# Sequential side-chain swaps in an antibody Fv modelled against a Pedobacter TonB C-terminal domain

## Sequences and site

The target was a TonB C-terminal domain-containing protein from Pedobacter. TonB proteins pass energy from the inner membrane to transporters in the outer membrane.

Target sequence: MKLLLTLLCTVICLTGLAQEKPQSDTTVYEFTVVQVMPKFKGGMKKFYEAVNANLQYPKGAKEAGIKGRVFLSFIVELDGRISNIKVDRKLGHGCDEAAIAAVQKTSFTEPAYYKDKPVRMLLNMPVGFGI

Starting antibody Fv, heavy chain (VH) then light chain (VL): VH: QVQLQQSGPELEKPGASVKISCKASGYDYSYFAMNWVKQSHGKSLEWIGLISDFFGRTSYNQKFRGKATLTVDKSSSTAYMDLLSLTSEDSAVYFCARMDFEYMVPYYWGSGTPVTVSS VL: DIELTQSPAIMSASPGEKVTMTCSASSSVRFTHWYQQKSGTSPKRWIYDVEIPVSGVPGRFSGSGSGNSYSLTISSVEAEDDATYYCQQNYKSTRTFGSGTKVEIK

Modelled complex:
């Protein structure tokens, strides 16, 4: 009786653990769904301005008249740091790397929130060169 | 300054479909989101949903799932809303509105597109 | 969905009067925003994040509240304030607008 009850409790616990996935660990929410955006002093407009201020237009691209946008996506983590920066559309000529570096120099002070809980959030961002 | 130019008034019969456009101009960051809002005569505003500009990702008011479909054309900076299977209850003014960056709410509004469904 | 009920539905005021309108949420929300809509025009965001006026909004407008109860006050109404005012919430994924308060200036 004790062994069967212990085995059943163990199976139920293991099955329960296997069925429940910690939602906050892996879920990345789109900015279209979150209720509160990540915090940056002065708001998202100031965040974009900070990225642009960090931007180093490659000399070769500028001299060649390369103009356009690099399209990035990245995750704002639960501690406000930026991770998983991806180039969704390239401009080339060193601009993609310059855009990544400019974003890497920034972070948020607070994460996004959904249903009063901090969440990981995907942010999509164009970075302009010569425009 | 952001400007939103909506397509003109529509008059349709029950059962038809209509496609409303909203072209953005004067916009330095093309990767915000476009909200769509319904205002029936003498009634309050109803949020239909939103679509992100570049990736076309959507969030809908459940009431409008199956009624409204939101799309974007990134090359022309134009957002679209299709209304399907029109009834008299769909007669309203439909607004597009650009999202505010900080609190994810409508901020810059178009002038509205009247849609009239004949009874 | 969160229902926002505004009160009163219609009110009249004379220039110089103080008016207060309320927005009651069916459950607690984190933020409300206010929109002004004049007859025949698009809504304009007026107050955001409970109490912050949009640039260009006259200082006579103030917002307050928390939880499920919010208000918009006009300290001394003027003829140009004749409009319908809507509260709005985005705490849940479905954004909802209030029923509206129409302010008529005599």
């Amino acid at each position: 009786m004790k062994l069967l009850l212990t085995l059943l409790c163990t199976v139920i616990c293991l099955t329960g653990l296997a069925q429940e996935k910690p939602q906050s660990d892996t879920t990345v929410y789109e900015f279209t769904v979150v209720q509160v955006m990540p915090k940056f002093k002065g708001g998202m407009k100031k965040f974009y301005e900070a990225v642009n201020a960090n931007l180093q237009y490659p000399k070769g691209a500028k001299e060649a008249g390369i103009k356009g946008r690099v399209f990035l996506s990245f995750i704002v983590e639960l501690d406000g740091r930026i991770s998983n920066i991806k180039v969704d559309r390239k401009l080339g000529h060193g601009c993609d790397e310059a855009a990544i570096a400019a974003v890497q120099k920034t972070s948020f002070t607070e994460p996004a929130y959904y249903k009063d809980k901090p969440v990981r959030m995907l942010l999509n961002m164009p970075v302009g060169f010569g425009i | 300054q952001v400007q939103l130019q909506q397509s003109g008034p529509e008059l349709e019969k029950p059962g038809a479909s209509v496609k409303i456009s909203c072209k953005a101009s004067g916009y330095d960051y093309s990767y915000f989101a476009m909200n769509w809002v319904k205002q029936s005569h003498g009634k309050s505003l109803e949020w239909i949903g939103l679509i992100s500009d570049f990736f076309g990702r959507t969030s809908y008011n459940q009431k409008f799932r199956g009624k409204a479909t939101l799309t974007v054309d990134k090359s022309s900076s134009t957002a679209y809303m299709d209304l399907l299977s029109l009834t008299s209850e769909d007669s309203a003014v439909y607004f597009c509105a650009r999202m505010d960056f900080e609190y994810m709410v409508p901020y810059y509004w178009g002038s509205g597109t009247p849609v009239t469904v004949s009874s | 969905d969160i229902e926002l009920t505004q009160s009163p539905a219609i009110m009249s005021a004379s220039p110089g009067e103080k008016v207060t309108m309320t927005c009651s949420a069916s459950s607690s929300v984190r933020f409300t925003h206010w929109y002004q809509q004049k007859s025949g025009t698009s809504p304009k965001r007026w107050i955001y994040d409970v109490e912050i006026p949009v640039s260009g909004v006259p200082g006579r407008f103030s917002g307050s509240g928390s939880g499920n109860s919010y208000s918009l006050t006009i300290s001394s109404v003027e003829a140009e304030d004749d409009a319908t005012y809507y509260c709005q919430q985005n705490y849940k994924s479905t954004r909802t607008f209030g029923s509206g308060t129409k302010v008529e200036i005599k």

Binder residues carry the prefix H: or L: and are numbered sequentially along each chain; residues without a prefix belong to the target. Structures and outcomes alike were computed by a model, and no binding was measured.

In the starting model, the heavy chain covered a largely greasy surface: F31, T32 and Y48 on helices, F71 on a strand, and M37 in a loop. H:F55 lay against strand residue N124, H:R57 paired with the acidic E30, and L:F31 rested on V36. Each mutant below was built on the current lead, at first the starting design, and replaced it only if predicted to be better.

## H:L50→E + L:Y91→N

H:L50, in CDR-H2, lay against T32. L:Y91, in CDR-L3, made only slight contact with Q35 and D116. The paired swap was predicted to be damaging, and the current lead stayed. Neither new side chain could be placed reliably, so the contacts do not explain the result. One possible reason is that a charged glutamate suited the greasy heavy-chain surface less well than leucine.

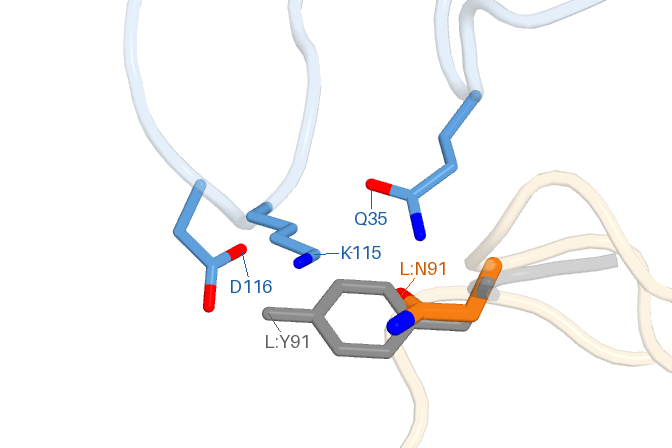
L:Y91→N near Q35, K115 and D116, with the mutant laid onto the earlier design's pose; the old side chain is gray, the new one orange and the target residues blue. These views use one predicted model apiece and draw its polar contacts as dashes; a bond that most other predictions lack is treated as absent in the text.

## H:F101→Y

H:F101, in CDR-H3, rested on the aromatic ring of Y48. Adding a hydroxyl here was predicted to be tolerated, with no real change, and the lead was kept. H:Y101 still lay against Y48, probably because the swap preserved the aromatic ring.

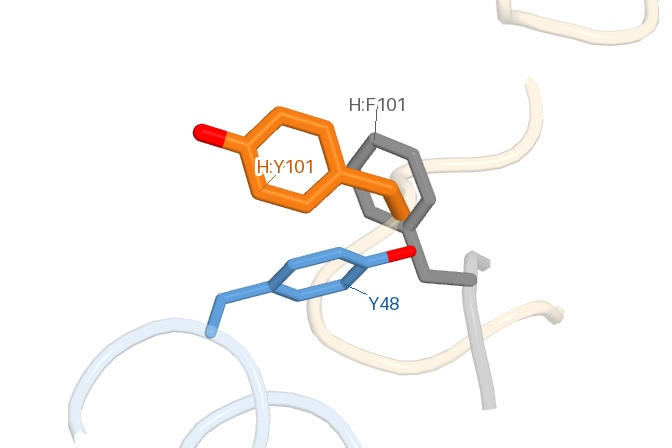
H:F101→Y beside Y48, with the old binder laid onto the new pose.

## H:S52→Y + H:E102→R

H:S52, in CDR-H2, touched F31, while H:E102, in CDR-H3, sat loosely near G43. Predicted to be damaging, this mutant was not carried forward. No dependable placement emerged for either new residue. The reversed charge at H:102 may have been unwelcome with the basic K39 close by, but the two swaps were not separated.

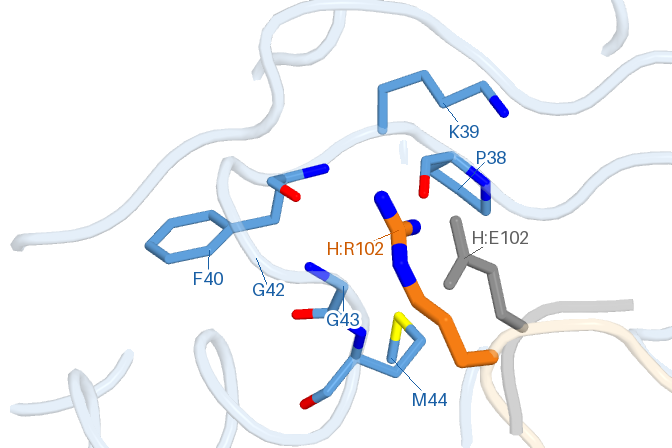
H:E102→R near P38, K39, F40, G42, G43 and M44, with the mutant laid onto the earlier design's pose.

## H:F55→H + L:K92→Y

H:F55 covered N124, and L:K92, in CDR-L3, only grazed Q35. Together the swaps were predicted to be tolerated, and the lead did not change. The binder shifted: H:H55 moved onto L122, H:F54 reached D88 and H:M99 reached F31, while L:F31 left V36. L:Y92 still only grazed Q35. The gains and losses may have offset each other.

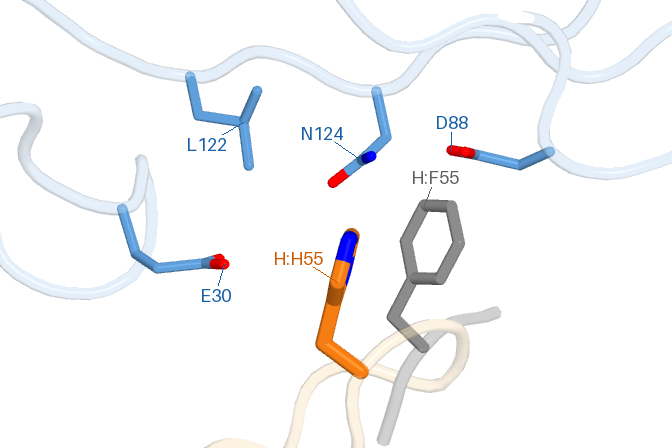
H:F55→H with E30, D88, L122 and N124.

## L:Y91→F

This single swap removed the hydroxyl from L:Y91, which had light contact with Q35 and D116. It made little predicted difference: the mutant was tolerated, and the lead stayed as it was. L:F91 settled more firmly against D116, which suggests that the ring mattered more here than the hydroxyl.

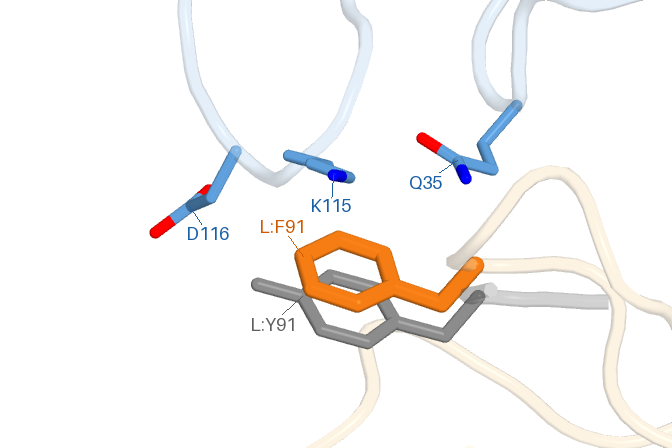
L:Y91→F with Q35, K115 and D116.

## L:K92→D

L:K92 was still making only slight contact with Q35 when its positive charge was exchanged for a negative one. The swap was predicted to be advantageous, and the mutant became the current lead. L:D92 now sat loosely near K115, where opposite charges probably suited each other better than two lysines. The binder also shifted, bringing H:Y31 onto Y48, H:F54 onto P126 and H:F55 onto F71.

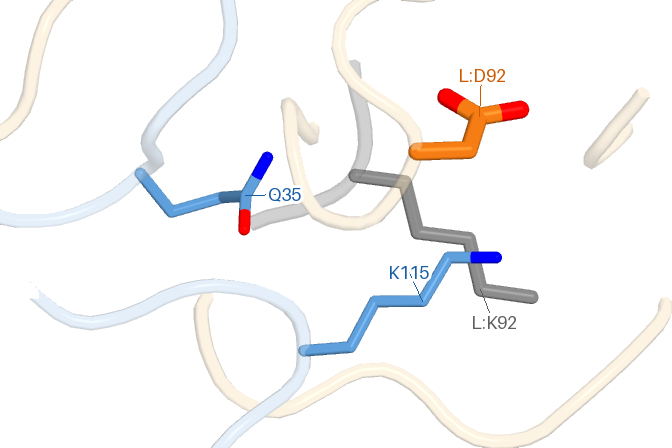
L:K92→D with Q35 and K115.

## H:F54→M + L:S93→R

In the new lead, H:F54 covered R69, F71 and P126, and the side chain of L:S93 hydrogen-bonded to the backbone of V33. Replacing both was predicted to be damaging, so the lead was retained. H:M54 kept F71 and P126 but lost R69, and L:R93 made only slight contact with Y114 in place of the hydrogen bond. Losing the aromatic ring may have contributed, though neither swap was tested alone.

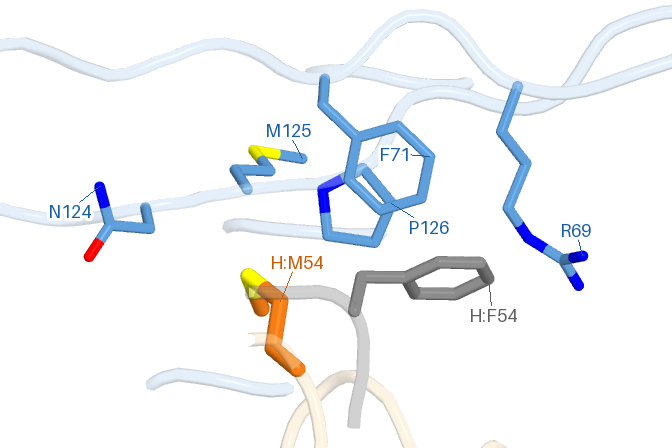
H:F54→M with R69, F71, N124, M125 and P126.

## H:E102→Y + L:D92→Q

H:E102 now formed a salt bridge with K39 and a backbone-to-backbone hydrogen bond with M37; L:D92 lay near K115. The double mutant was predicted to be damaging and was dropped. H:Y102 turned to K45 and Y48, L:Q92 drifted back towards Q35, and contacts from H:F55 to F71 and from H:R57 to N124 disappeared. A likely factor was the loss of two negative charges close to target lysines.

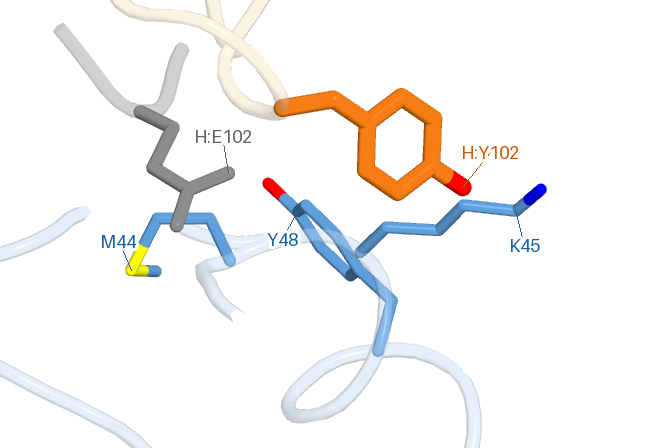
H:E102→Y with M44, K45 and Y48, with the old binder laid onto the new pose.

## H:R57→K + L:S93→G

H:R57 held E30 through a salt bridge and hydrogen-bonded to N124, while L:S93 again bonded to the backbone of V33. This pair was predicted to be advantageous and became the current lead. H:K57 kept the salt bridge and still touched N124; L:G93 retained only light contact with V33 and Y114. Nearby, L:Y91 gained a hydrogen bond to the backbone of K115, and L:D92 pressed more closely on K115. Keeping a positive charge opposite E30 probably helped make the H:57 swap acceptable, but the gain cannot be assigned to either change.

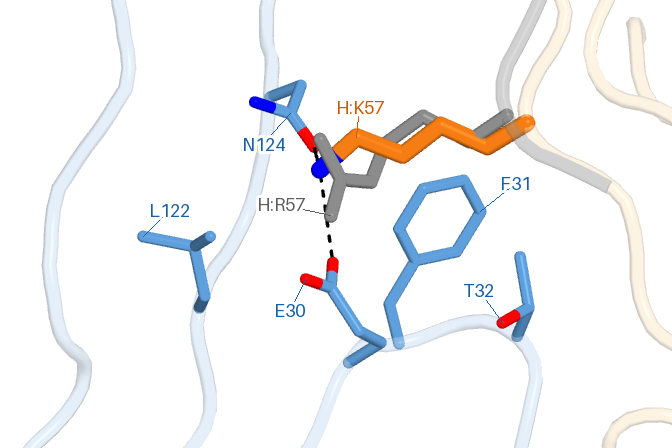
H:R57→K with E30, F31, T32, L122 and N124.

## L:F31→W

L:F31, in CDR-L1, rested on Q35 and V36. Enlarging it to tryptophan was predicted to be severely damaging, and the lead stood. L:W31 touched the same two residues, yet contacts elsewhere were lost: H:F55 with P126, H:K57 with N124, and the backbone bond between H:E102 and M37. The larger ring system may have been too bulky to fit without disturbing the rest of the interface.

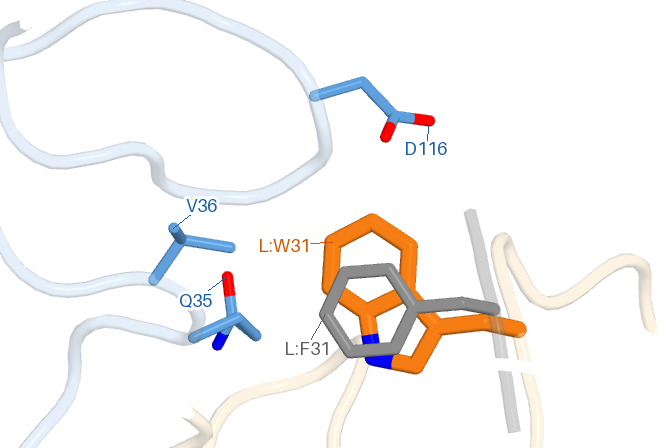
L:F31→W with Q35, V36 and D116.

## L:N90→D

L:N90, in CDR-L3, lay against Q35. Its neutral amide was exchanged for an acid of similar size, a swap predicted to be damaging; the lead remained in place. L:D90 made only weak contact with Q35, the binder shifted, and H:F55 lost M125 and P126 while H:K57 lost N124. The added negative charge was probably a poorer match for this polar spot than the amide.

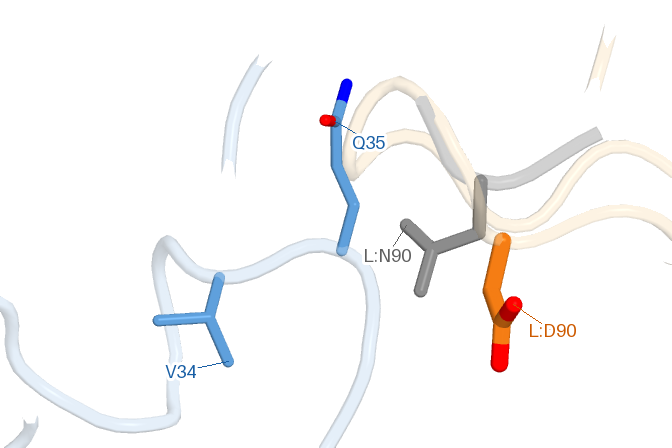
L:N90→D with V34 and Q35.

## H:Y29→D + H:Y103→L

H:Y29, in CDR-H1, had no steady contact with the target, and H:Y103, in CDR-H3, lightly touched Q35, V36 and K39. The mutant was predicted to be tolerated, about level with the lead, which was kept. H:D29 remained without a steady contact, and H:L103 kept only a light touch on Q35. H:E102 exchanged its K39 salt bridge for contacts with G43 and the backbone of M44, which may have balanced the losses.

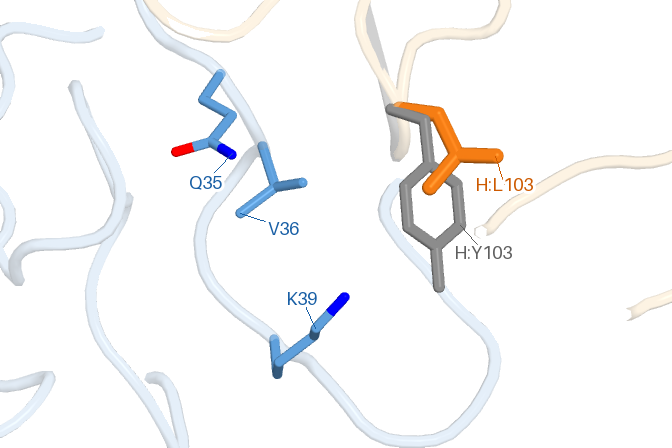
H:Y103→L with Q35, V36 and K39.

## H:Y31→F + H:E102→D

H:Y31, in CDR-H1, had no steady contact in this lead; H:E102 held K39 by a salt bridge and M37 through the backbone. The two swaps together were predicted to be advantageous, and this mutant became the current lead. H:F31 lay on Y48. H:D102 kept the M37 bond, gave up the K39 salt bridge, and gained contact with G43 and M44, including a side-chain hydrogen bond to the backbone of M44. The shorter acid may have fitted better there, although the share owed to each swap is unknown.

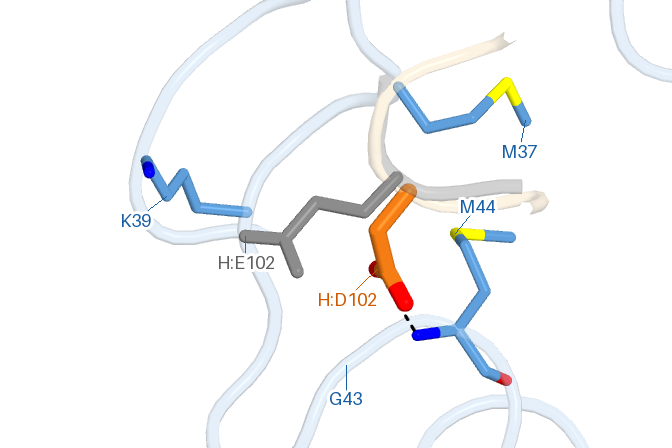
H:E102→D with M37, K39, G43 and M44.

## H:F55→V

H:F55 by now spanned F71, N124 and M125. Trimming it to valine was predicted to be damaging, and the lead was unchanged. H:V55 reached only N124, and H:K57 lost its own contact with that residue. The smaller side chain, lacking a ring, probably covered too little of the strand surface.

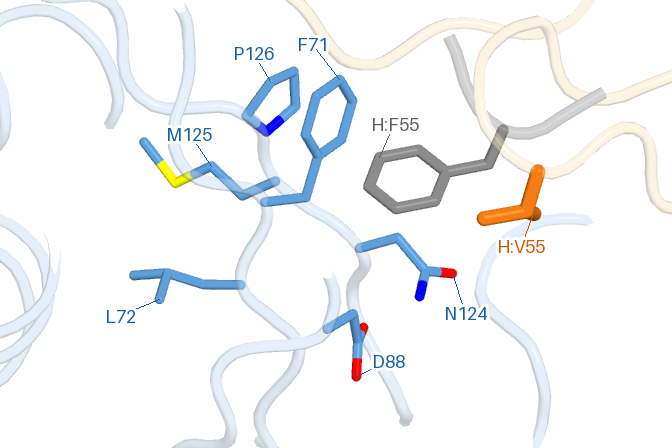
H:F55→V with F71, L72, D88, N124, M125 and P126.

## H:F55→V + H:M104→Q

The same H:55 swap was paired with one at H:M104, the CDR-H3 residue nestled among F31, V34, Q35, V36 and M37. This combination was predicted to be damaging, leaving the lead in place. H:V55 again touched only N124. H:Q104 hydrogen-bonded to the backbone of F31 and kept V34, Q35 and M37, but lost V36. Since H:F55→V was damaging alone, it probably contributed here; the effect of glutamine remains unresolved.

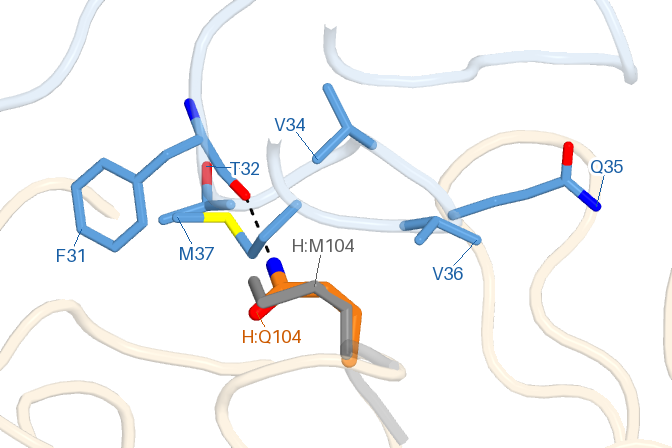
H:M104→Q with F31, T32, V34, Q35, V36 and M37.

## H:S30→P + H:F55→V

Here valine at H:55 was joined by proline at H:S30, a CDR-H1 position without steady target contact. The pair was predicted to be damaging and was not adopted. H:P30 reached Y48, but H:V55 was again limited to N124, and H:D102 lost G43. The smaller residue at H:55 probably accounts for part of the result; proline's own effect is unknown.

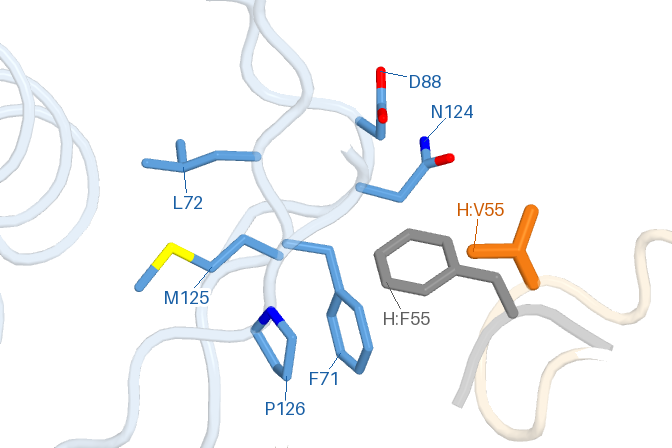
H:F55→V with F71, L72, D88, N124, M125 and P126.

## The overall best design

The best design was the mutant that introduced H:Y31→F + H:E102→D. It also carried H:R57→K, L:K92→D and L:S93→G, and was predicted to be far better than the starting antibody.

Best antibody Fv, VH then VL: VH: QVQLQQSGPELEKPGASVKISCKASGYDYSFFAMNWVKQSHGKSLEWIGLISDFFGKTSYNQKFRGKATLTVDKSSSTAYMDLLSLTSEDSAVYFCARMDFDYMVPYYWGSGTPVTVSS VL: DIELTQSPAIMSASPGEKVTMTCSASSSVRFTHWYQQKSGTSPKRWIYDVEIPVSGVPGRFSGSGSGNSYSLTISSVEAEDDATYYCQQNYDGTRTFGSGTKVEIK

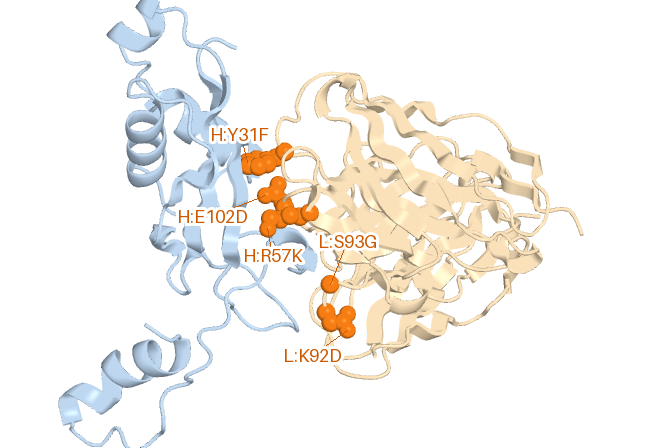
The whole final complex, with the target pale blue, the binder pale orange, and side chains that differ from the start shown as orange spheres.

## What this target wants from a binder

The predictions favored a broad aromatic surface from CDR-H2. H:F55 is the best-supported position: valine was damaging alone and in both pairings, whereas histidine was tolerated alongside another change. H:F54 covered R69, F71 and P126, and methionine there was damaging only as part of a pair. H:M104 filled the greasy area around F31, V36 and M37, but its replacement was never isolated.

Charge should follow the target's own. A basic residue at H:57 suited E30, and aspartate at L:92 suited K115. At H:102 an acid was favored over arginine or tyrosine, and aspartate may be better than glutamate, though every test there included a second swap.

In the light chain, the predictions favored phenylalanine over the bulkier tryptophan at L:31, a neutral asparagine over aspartate at L:90, and an aromatic residue at L:91, where asparagine was tested only in a damaging pair. Glycine at L:93 was compatible with a better design, while arginine appeared only in a worse one. H:101 accepted either phenylalanine or tyrosine. The clearest things to avoid were extra bulk at L:31, a negative charge at L:90 and a small side chain at H:55.